Researcher: The target is a nucleotide-binding universal stress protein of the UspA family, from Lentzea.

Target sequence: MRTPVILVGVDGSAESRAALRWAVEEAPRRGARVEAVLSYHRGPAVVPAVPMGLNPYGEMPHRHPARELHEAVRQVRATVPNAADVAECVVVGDAARQLVEASKHAALLVIGTRGRGAVREFLSQGVAAHCLRHAECPVVVVPPTAGR

Starting binder, 71 residues: MRESFEKKVREVLKEAEEELKGEKDVSILNFRLREKVFERLLRKEDLSDEEREEIFDKAEDVIREILRRRQ

Here is the predicted structure of the unmutated complex.
């Protein structure tokens, strides 16, 4: 019998951190493990190509997705006593599609929602709406005011 | 050090691919391969940020190769 998976979408927002905290607190109660998924695109660089000699102060895109996900997990776990361990999965692609695909192996998908405008803003979020329509497991929606 | 991480990544993913040879869903295979890399190589608390990034980048390259072969 496989250990149930609580899947959490993470994008660096306060909303996704609240969802992650909920999952880390809930997993022990269910005998589950937590998987945090961060999705990113490998599309064209946001910054135009810059000759090395012309940019002595050059700023490389420094938000490596693996570092971003690791930091989010570490920060959230630090706020939870006896926090569940979290598997960190960085994937390439559209976040909504990737979470729906990951839901195929999950017992539960946990997503955050923006606290502004209540349900209307939630329903207008592309990722959340897509997951609610297409996920292959139950979905838990966590509001940003779920406290510390 | 560099050679060590590349070799470790390829070893982990070779084992994982064999364990998952019966998996027909490419999307599930994608997640399982990444999960295995995390469990075997990235969970360690003593990795520097640069080492963690190097492991992710190499794993991404190898996983992409695996998925391309399966399509």
């Amino acid at each position: 019998m496989r250990t149930p998976v609580i899947l959490v979408g993470v994008d660096g927002s306060a909303e996704s951190r609240a969802a992650l905290r909920w999952a880390v607190e809930e997993a022990p109660r269910r005998g589950a493990r937590v998987e945090a998924v961060l999705s990113y695109h490998r599309g064209p660089a946001v910054v135009p190509a810059v000759p090395m000699g012309l940019n002595p102060y050059g700023e490389m895109p420094h938000r490596h997705p693996a570092r971003e996900l690791h930091e989010a997990v570490r920060q959230v776990r630090a706020t939870v006593p006896n926090a569940a361990d979290v598997a960190e999965c960085v994937v390439v692609g559209d976040a909504a599609r990737q979470l729906v695909e990951a839901s195929k192996h999950a017992a539960l998908l946990v997503i955050g929602t923006r606290g502004r405008g209540a349900v209307r803003e939630f329903l207008s979020q592309g990722v959340a709406a897509h997951c609610l329509r297409h996920a292959e497991c139950p979905v838990v929606v966590v509001p940003p005011t779920a406290g510390r | 050090m560099r050679e060590s991480f590349e070799k470790k990544v390829r070893e982990v993913l070779k084992e994982a691919e064999e364990e998952l040879k019966g998996e027909k869903d490419v999307s599930i295979l994608n997640f399982r391969l990444r999960e295995k890399v995390f469990e075997r190589l990235l969970r360690k608390e003593d990795l520097s940020d640069e080492e963690r990034e190097e492991i992710f980048d190499k794993a991404e390259d190898v996983i992409r190769e695996i998925l391309r072969r399966r399509q």

Where does the binder sit?

Modeller: Its second and third helices lie across target strands carrying V37 and A87 to V92, between the target helices bearing A66 to H70 and Q98 to H105. All structures and outcomes here are computed predictions, not measurements.

Researcher: Binder R32 rests on target H105, near the like charges of R2 and R33. Is R to K at position 32 likely to reinforce the interaction?

Modeller: No, it likely undermines it badly. No reliable pose emerges. Lysine keeps the charge, so arginine's flat guanidinium group may matter, though the contacts don't explain so large a loss.

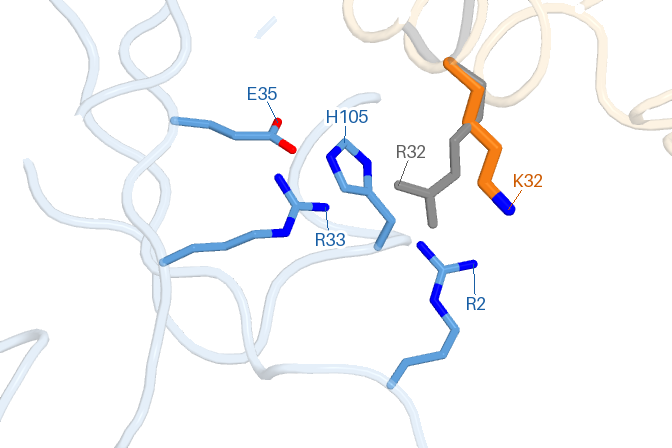
R to K at position 32, overlaid on the earlier pose near target R2, R33 and H105, with the old side chain gray, the new orange and the target blue. In every panel, a dashed line is a polar contact in that particular model; the text goes by what most predictions agree on, which may be fewer bonds.

Researcher: Binder S27 hydrogen-bonds to target E101, and binder F38 lies against target V86, A87 and E88. What do S to G at position 27 and F to W at position 38 do together?

Modeller: They tighten the predicted interaction, making this variant the incumbent, our best so far. G27 only grazes E101, while W38 also reaches target D85. The broader ring may help, but neither edit can take sole credit.

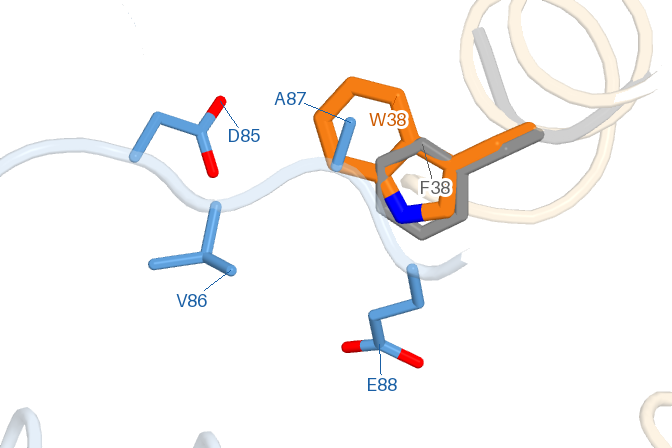
F to W at position 38, beside target D85 to E88.

Researcher: Binder D49 forms a salt bridge with target R67, which binder E50 just brushes. With D to S at position 49 and E to F at position 50, does the variant or the incumbent bind more tightly?

Modeller: The incumbent is predicted to, by far. The variant has no dependable placement. Removing both acids beside an arginine plausibly costs electrostatic attraction.

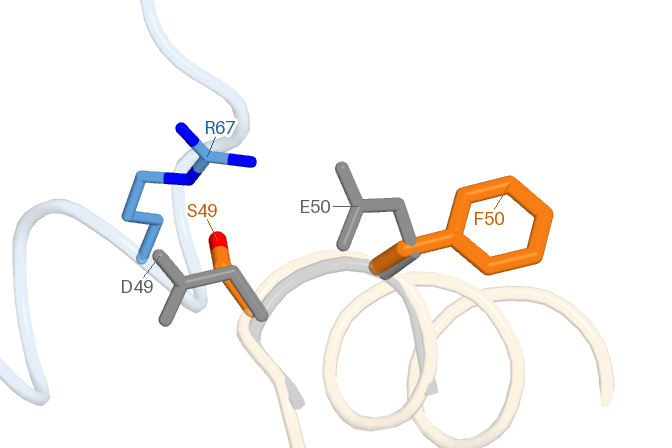
D to S at position 49 and E to F at position 50, overlaid on the earlier pose near target R67.

Researcher: Binder R34 hydrogen-bonds to the backbone of target V90 and leans on V91. Would R to E at position 34 mature affinity?

Modeller: No, predicted affinity erodes sharply, and the pose becomes uncertain. Glutamate is shorter and cannot donate a hydrogen bond to a backbone carbonyl, which probably removes an anchor.

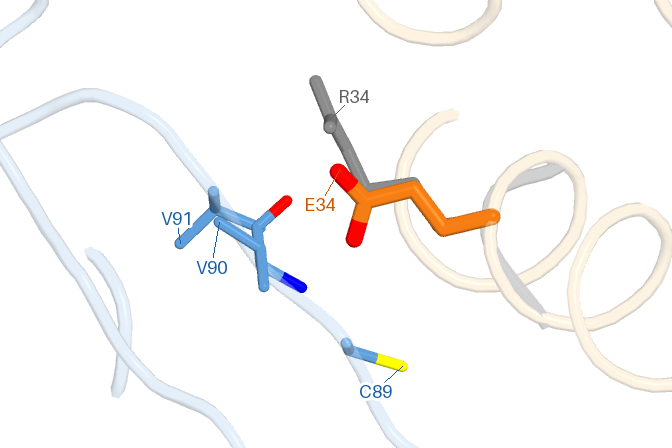
R to E at position 34, overlaid on the earlier pose near target C89 to V91.

Researcher: Binder F56 sits against target A66 and V90. Is F to H at position 56 deleterious?

Modeller: No, it is predicted to be highly advantageous, and becomes the incumbent. H56 touches the same residues, so contacts don't explain the gain. Perhaps a smaller, more polar ring fits better here.

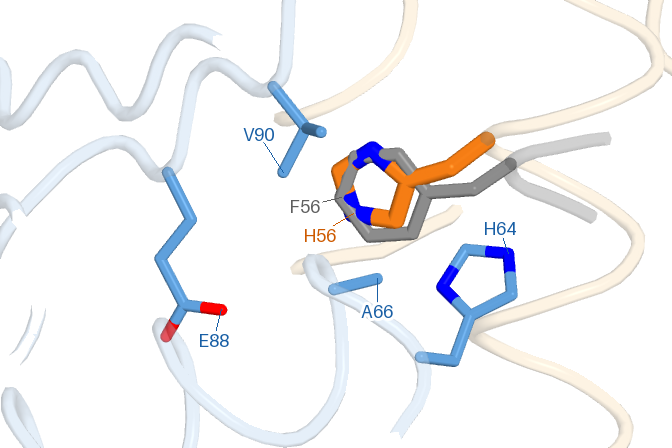
F to H at position 56, with target H64, A66, E88 and V90.

Researcher: Binder I28 touches target K104 and H105, and binder F31 nestles among target V37, V91, E101, A102 and H105. Do I to E at position 28 and F to M at position 31 hurt or help?

Modeller: They hurt predicted binding severely, leaving no trustworthy pose. Losing the ring from that largely nonpolar pocket is a plausible cause, but the added charge could also contribute.

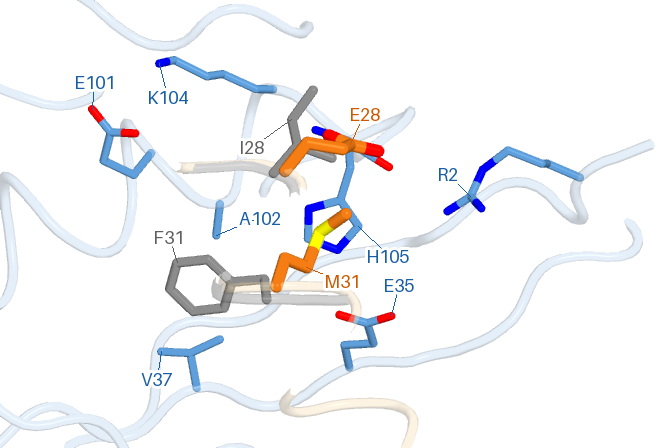
I to E at position 28 and F to M at position 31, overlaid on the earlier pose near target V37, A102, K104 and H105.

Researcher: With I28 against target K104 and H105, is I to Y at position 28 likely to reinforce the interaction?

Modeller: No, it likely undermines it. Y28 keeps H105 and hydrogen-bonds to target R2, but loses K104. The ring may be too bulky here.

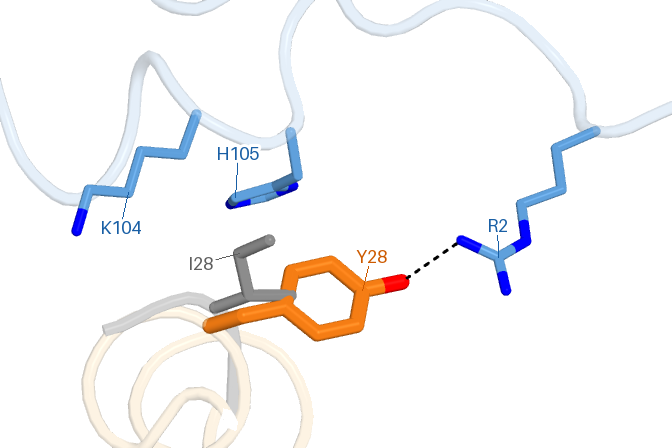
I to Y at position 28, with target R2, K104 and H105.

Researcher: Binder F31 occupies the pocket by target V37 and A102, and binder W38 covers target D85 to E88. What do F to W at position 31 and W to F at position 38 do?

Modeller: Nothing notable; the predicted interaction holds and the incumbent stays. W31 adds target C89 and Q98, and both it and binder N30 hydrogen-bond to E101, while F38 loses D85. The edits could offset each other, or each matter little.

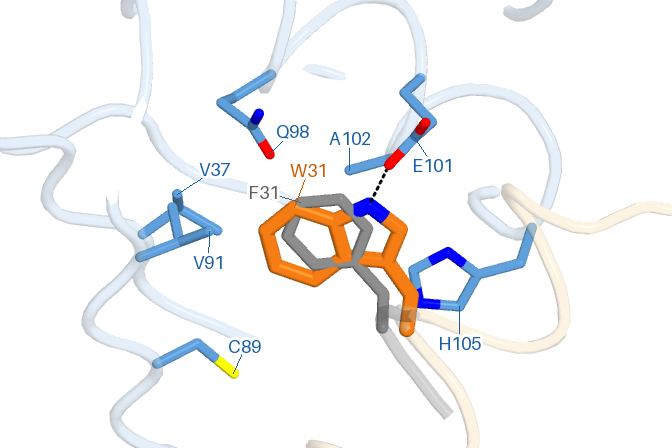
F to W at position 31, with target V37, C89, Q98, E101 and H105.

Researcher: Binder G27 hardly meets target E101. Which binds more tightly, the variant with G to P at position 27 or the incumbent?

Modeller: The incumbent, by a wide predicted margin. The variant docks differently, with P27 against target A66 and H70. Proline's rigid backbone may disturb this end of the helix.

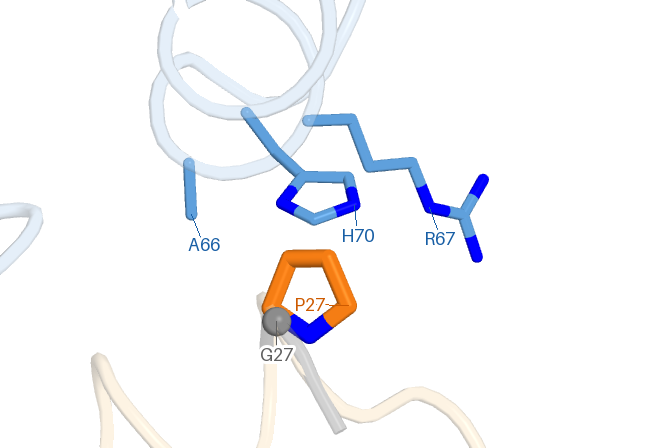
G to P at position 27, with the old binder overlaid on the new pose near target A66, R67 and H70.

Researcher: Binder D61 makes a salt bridge with target R42. Would D to E at position 61 mature affinity?

Modeller: No, predicted affinity stays flat, so D61 remains. E61 makes no lasting contact, suggesting that this bridge contributes little.

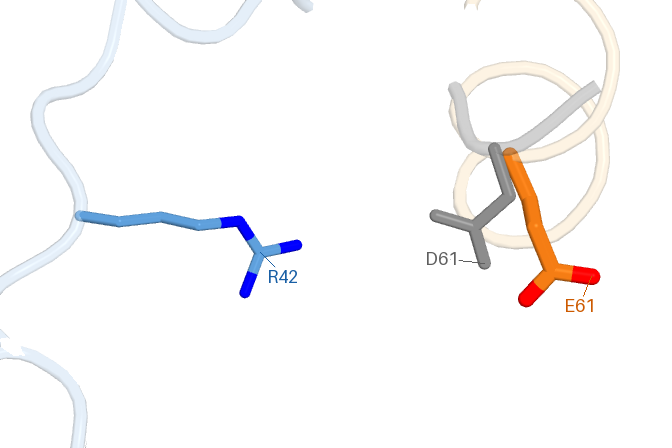
D to E at position 61, near target R42.

Researcher: Binder E35 pairs with target R33 but lies near the target's own E35. Binder D57 hydrogen-bonds to target H64. Are E to R at position 35 and D to P at position 57 deleterious?

Modeller: Yes, the pair is predicted to be. R35 bridges to target E35 but presses against the positive R33, trading one repulsion for another. P57 loses the hydrogen bond and may strain its helix. Either could be responsible.

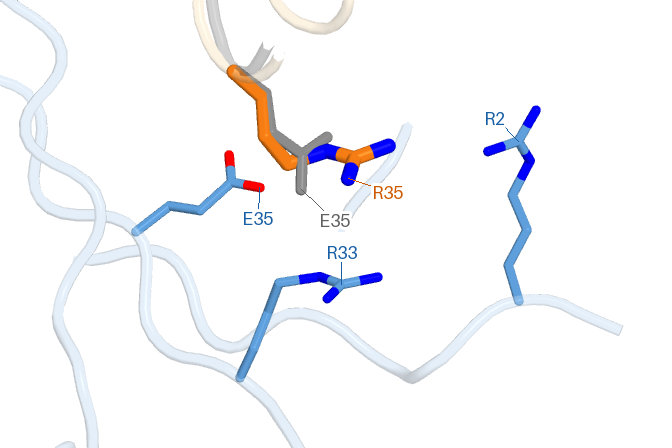
E to R at position 35, with target R2, R33 and E35.

Researcher: Binder I28 lies against target K104 and H105, and binder R32 now rests on target R2. Do I to L at position 28 and R to G at position 32 hurt or help?

Modeller: They hurt greatly in the prediction, with no convincing pose. Glycine removes a side chain and destabilizes helices. Given the lysine result I suspect position 32, but leucine isn't cleared.

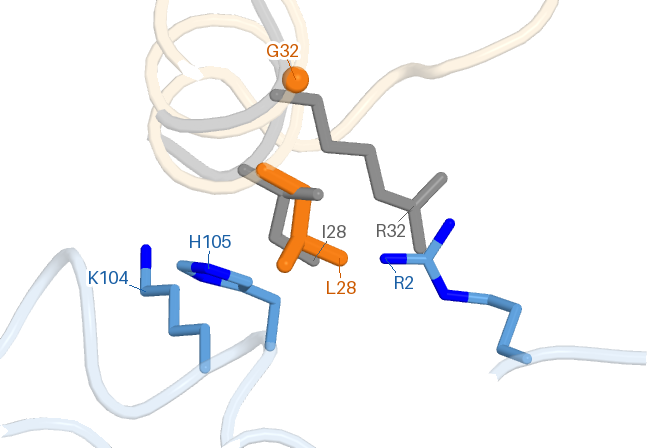
I to L at position 28 and R to G at position 32, overlaid on the earlier pose near target R2, K104 and H105.

Researcher: Binder E35 sits between the opposite charges of target R33 and E35. Is E to F at position 35 likely to reinforce the interaction?

Modeller: Yes, likely reinforced, and this becomes the incumbent. F35 lies against target R33 and A87, while binder F31 and R34 gain target C89. Added packing and relief of repulsion apparently outweigh the lost salt bridge.

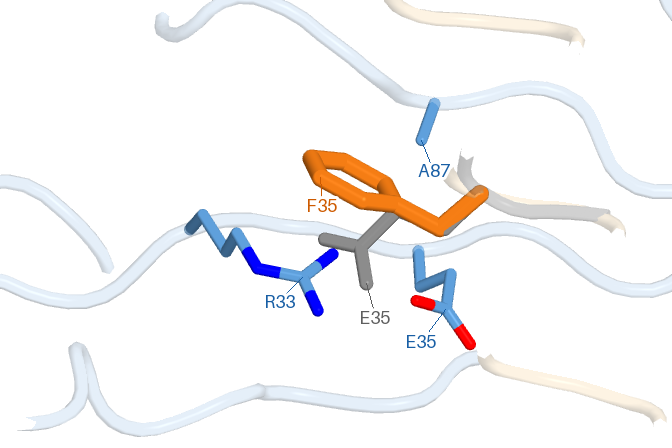
E to F at position 35, with target R33, E35 and A87.

Researcher: Binder I28 still touches target K104 and H105. What does I to T at position 28 do?

Modeller: The modelled interaction holds, and I28 stays. T28 loses K104 but hydrogen-bonds to H105, perhaps an even trade for another compact, branched residue.

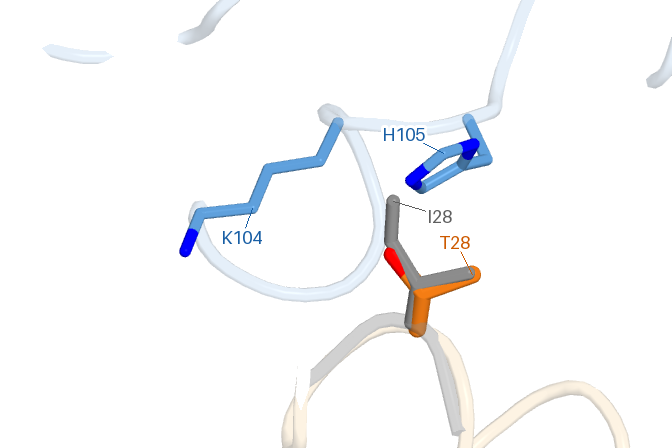
I to T at position 28, with target K104 and H105.

Researcher: Binder F31 now contacts target V37, C89, Q98, E101, A102 and H105. With F to W at position 31 alone, does the variant or the incumbent bind more tightly?

Modeller: Neither; the predictions look equivalent, so F31 stays. W31 exchanges C89 for V91, and hydrogen bonds to E101 again form from it and binder N30. Binder R34 also loses C89. The pocket seems to accept either ring.

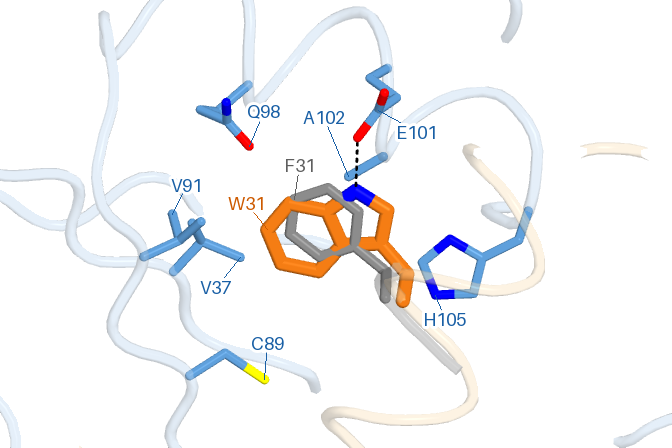
F to W at position 31, with target V37, C89, V91, E101 and H105.

Researcher: Binder F35 spans target R33 and A87. Would F to L at position 35 mature affinity?

Modeller: No, it erodes predicted affinity. L35 keeps R33 but misses A87. Removing the charge seems to be only part of the story, with the ring's reach and flat face probably helping.

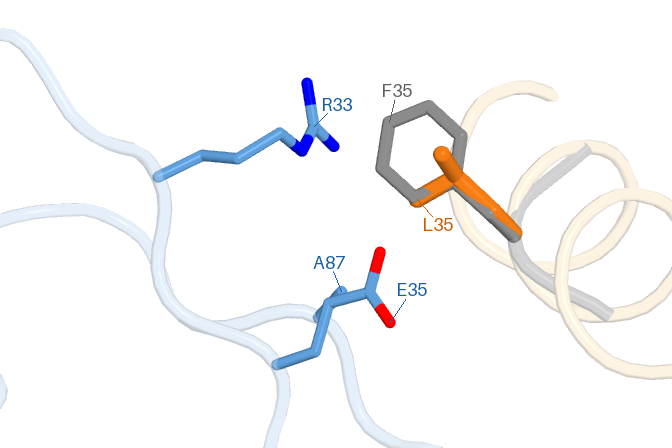
F to L at position 35, with target R33, E35 and A87.

Researcher: Binder E53 touches target H64 and forms a salt bridge with R67. Is E to Y at position 53 deleterious?

Modeller: No, it is predicted to be neutral, and E53 stays. Y53 lies against target H64, A66 and R67, and binder F31 gains V91, but the bridges from positions 49 and 53 disappear. Packing may compensate for them.

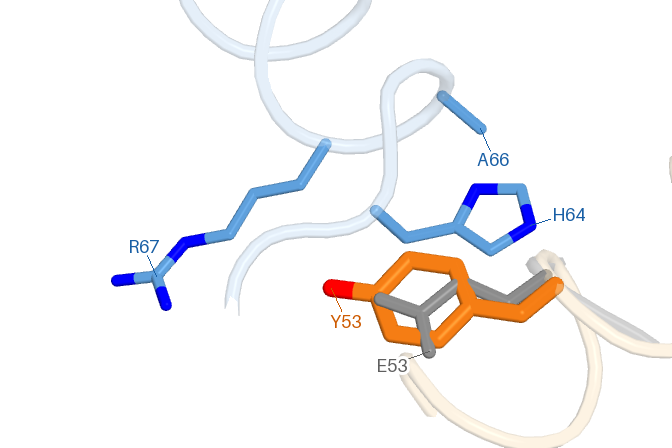
E to Y at position 53, with target H64, A66 and R67.

Researcher: Which design is best overall?

Modeller: The one combining S to G at position 27, E to F at position 35, F to W at position 38 and F to H at position 56. It has a confident modelled interface and far better predicted binding than the start.

Final sequence: MRESFEKKVREVLKEAEEELKGEKDVGILNFRLRFKVWERLLRKEDLSDEEREEIHDKAEDVIREILRRRQ

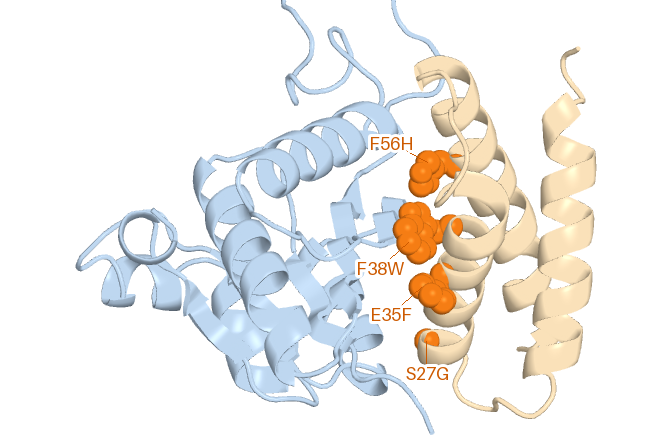
The final complex, with the target pale blue, the binder pale orange and changed side chains as orange spheres.

Researcher: What does this target want from a binder?

Modeller: The predictions favor rings along the binder's second helix: F or W at 31 in the pocket by target V37 and A102, F at 35 over R33 and A87, and an aromatic at 38, where tryptophan's own advantage is unproven. They favor arginine at 32 and at 34, which bonds to the target's V90 backbone, and compact I or T at 28.

On the third helix they favor histidine at 56, against target A66 and V90, and some acidic character facing R67, while 53 and 61 tolerate the edits tried. They argue against proline at 27, tyrosine at 28, lysine at 32, glutamate at 34, leucine at 35, and replacing the acids at 49 and 50 together.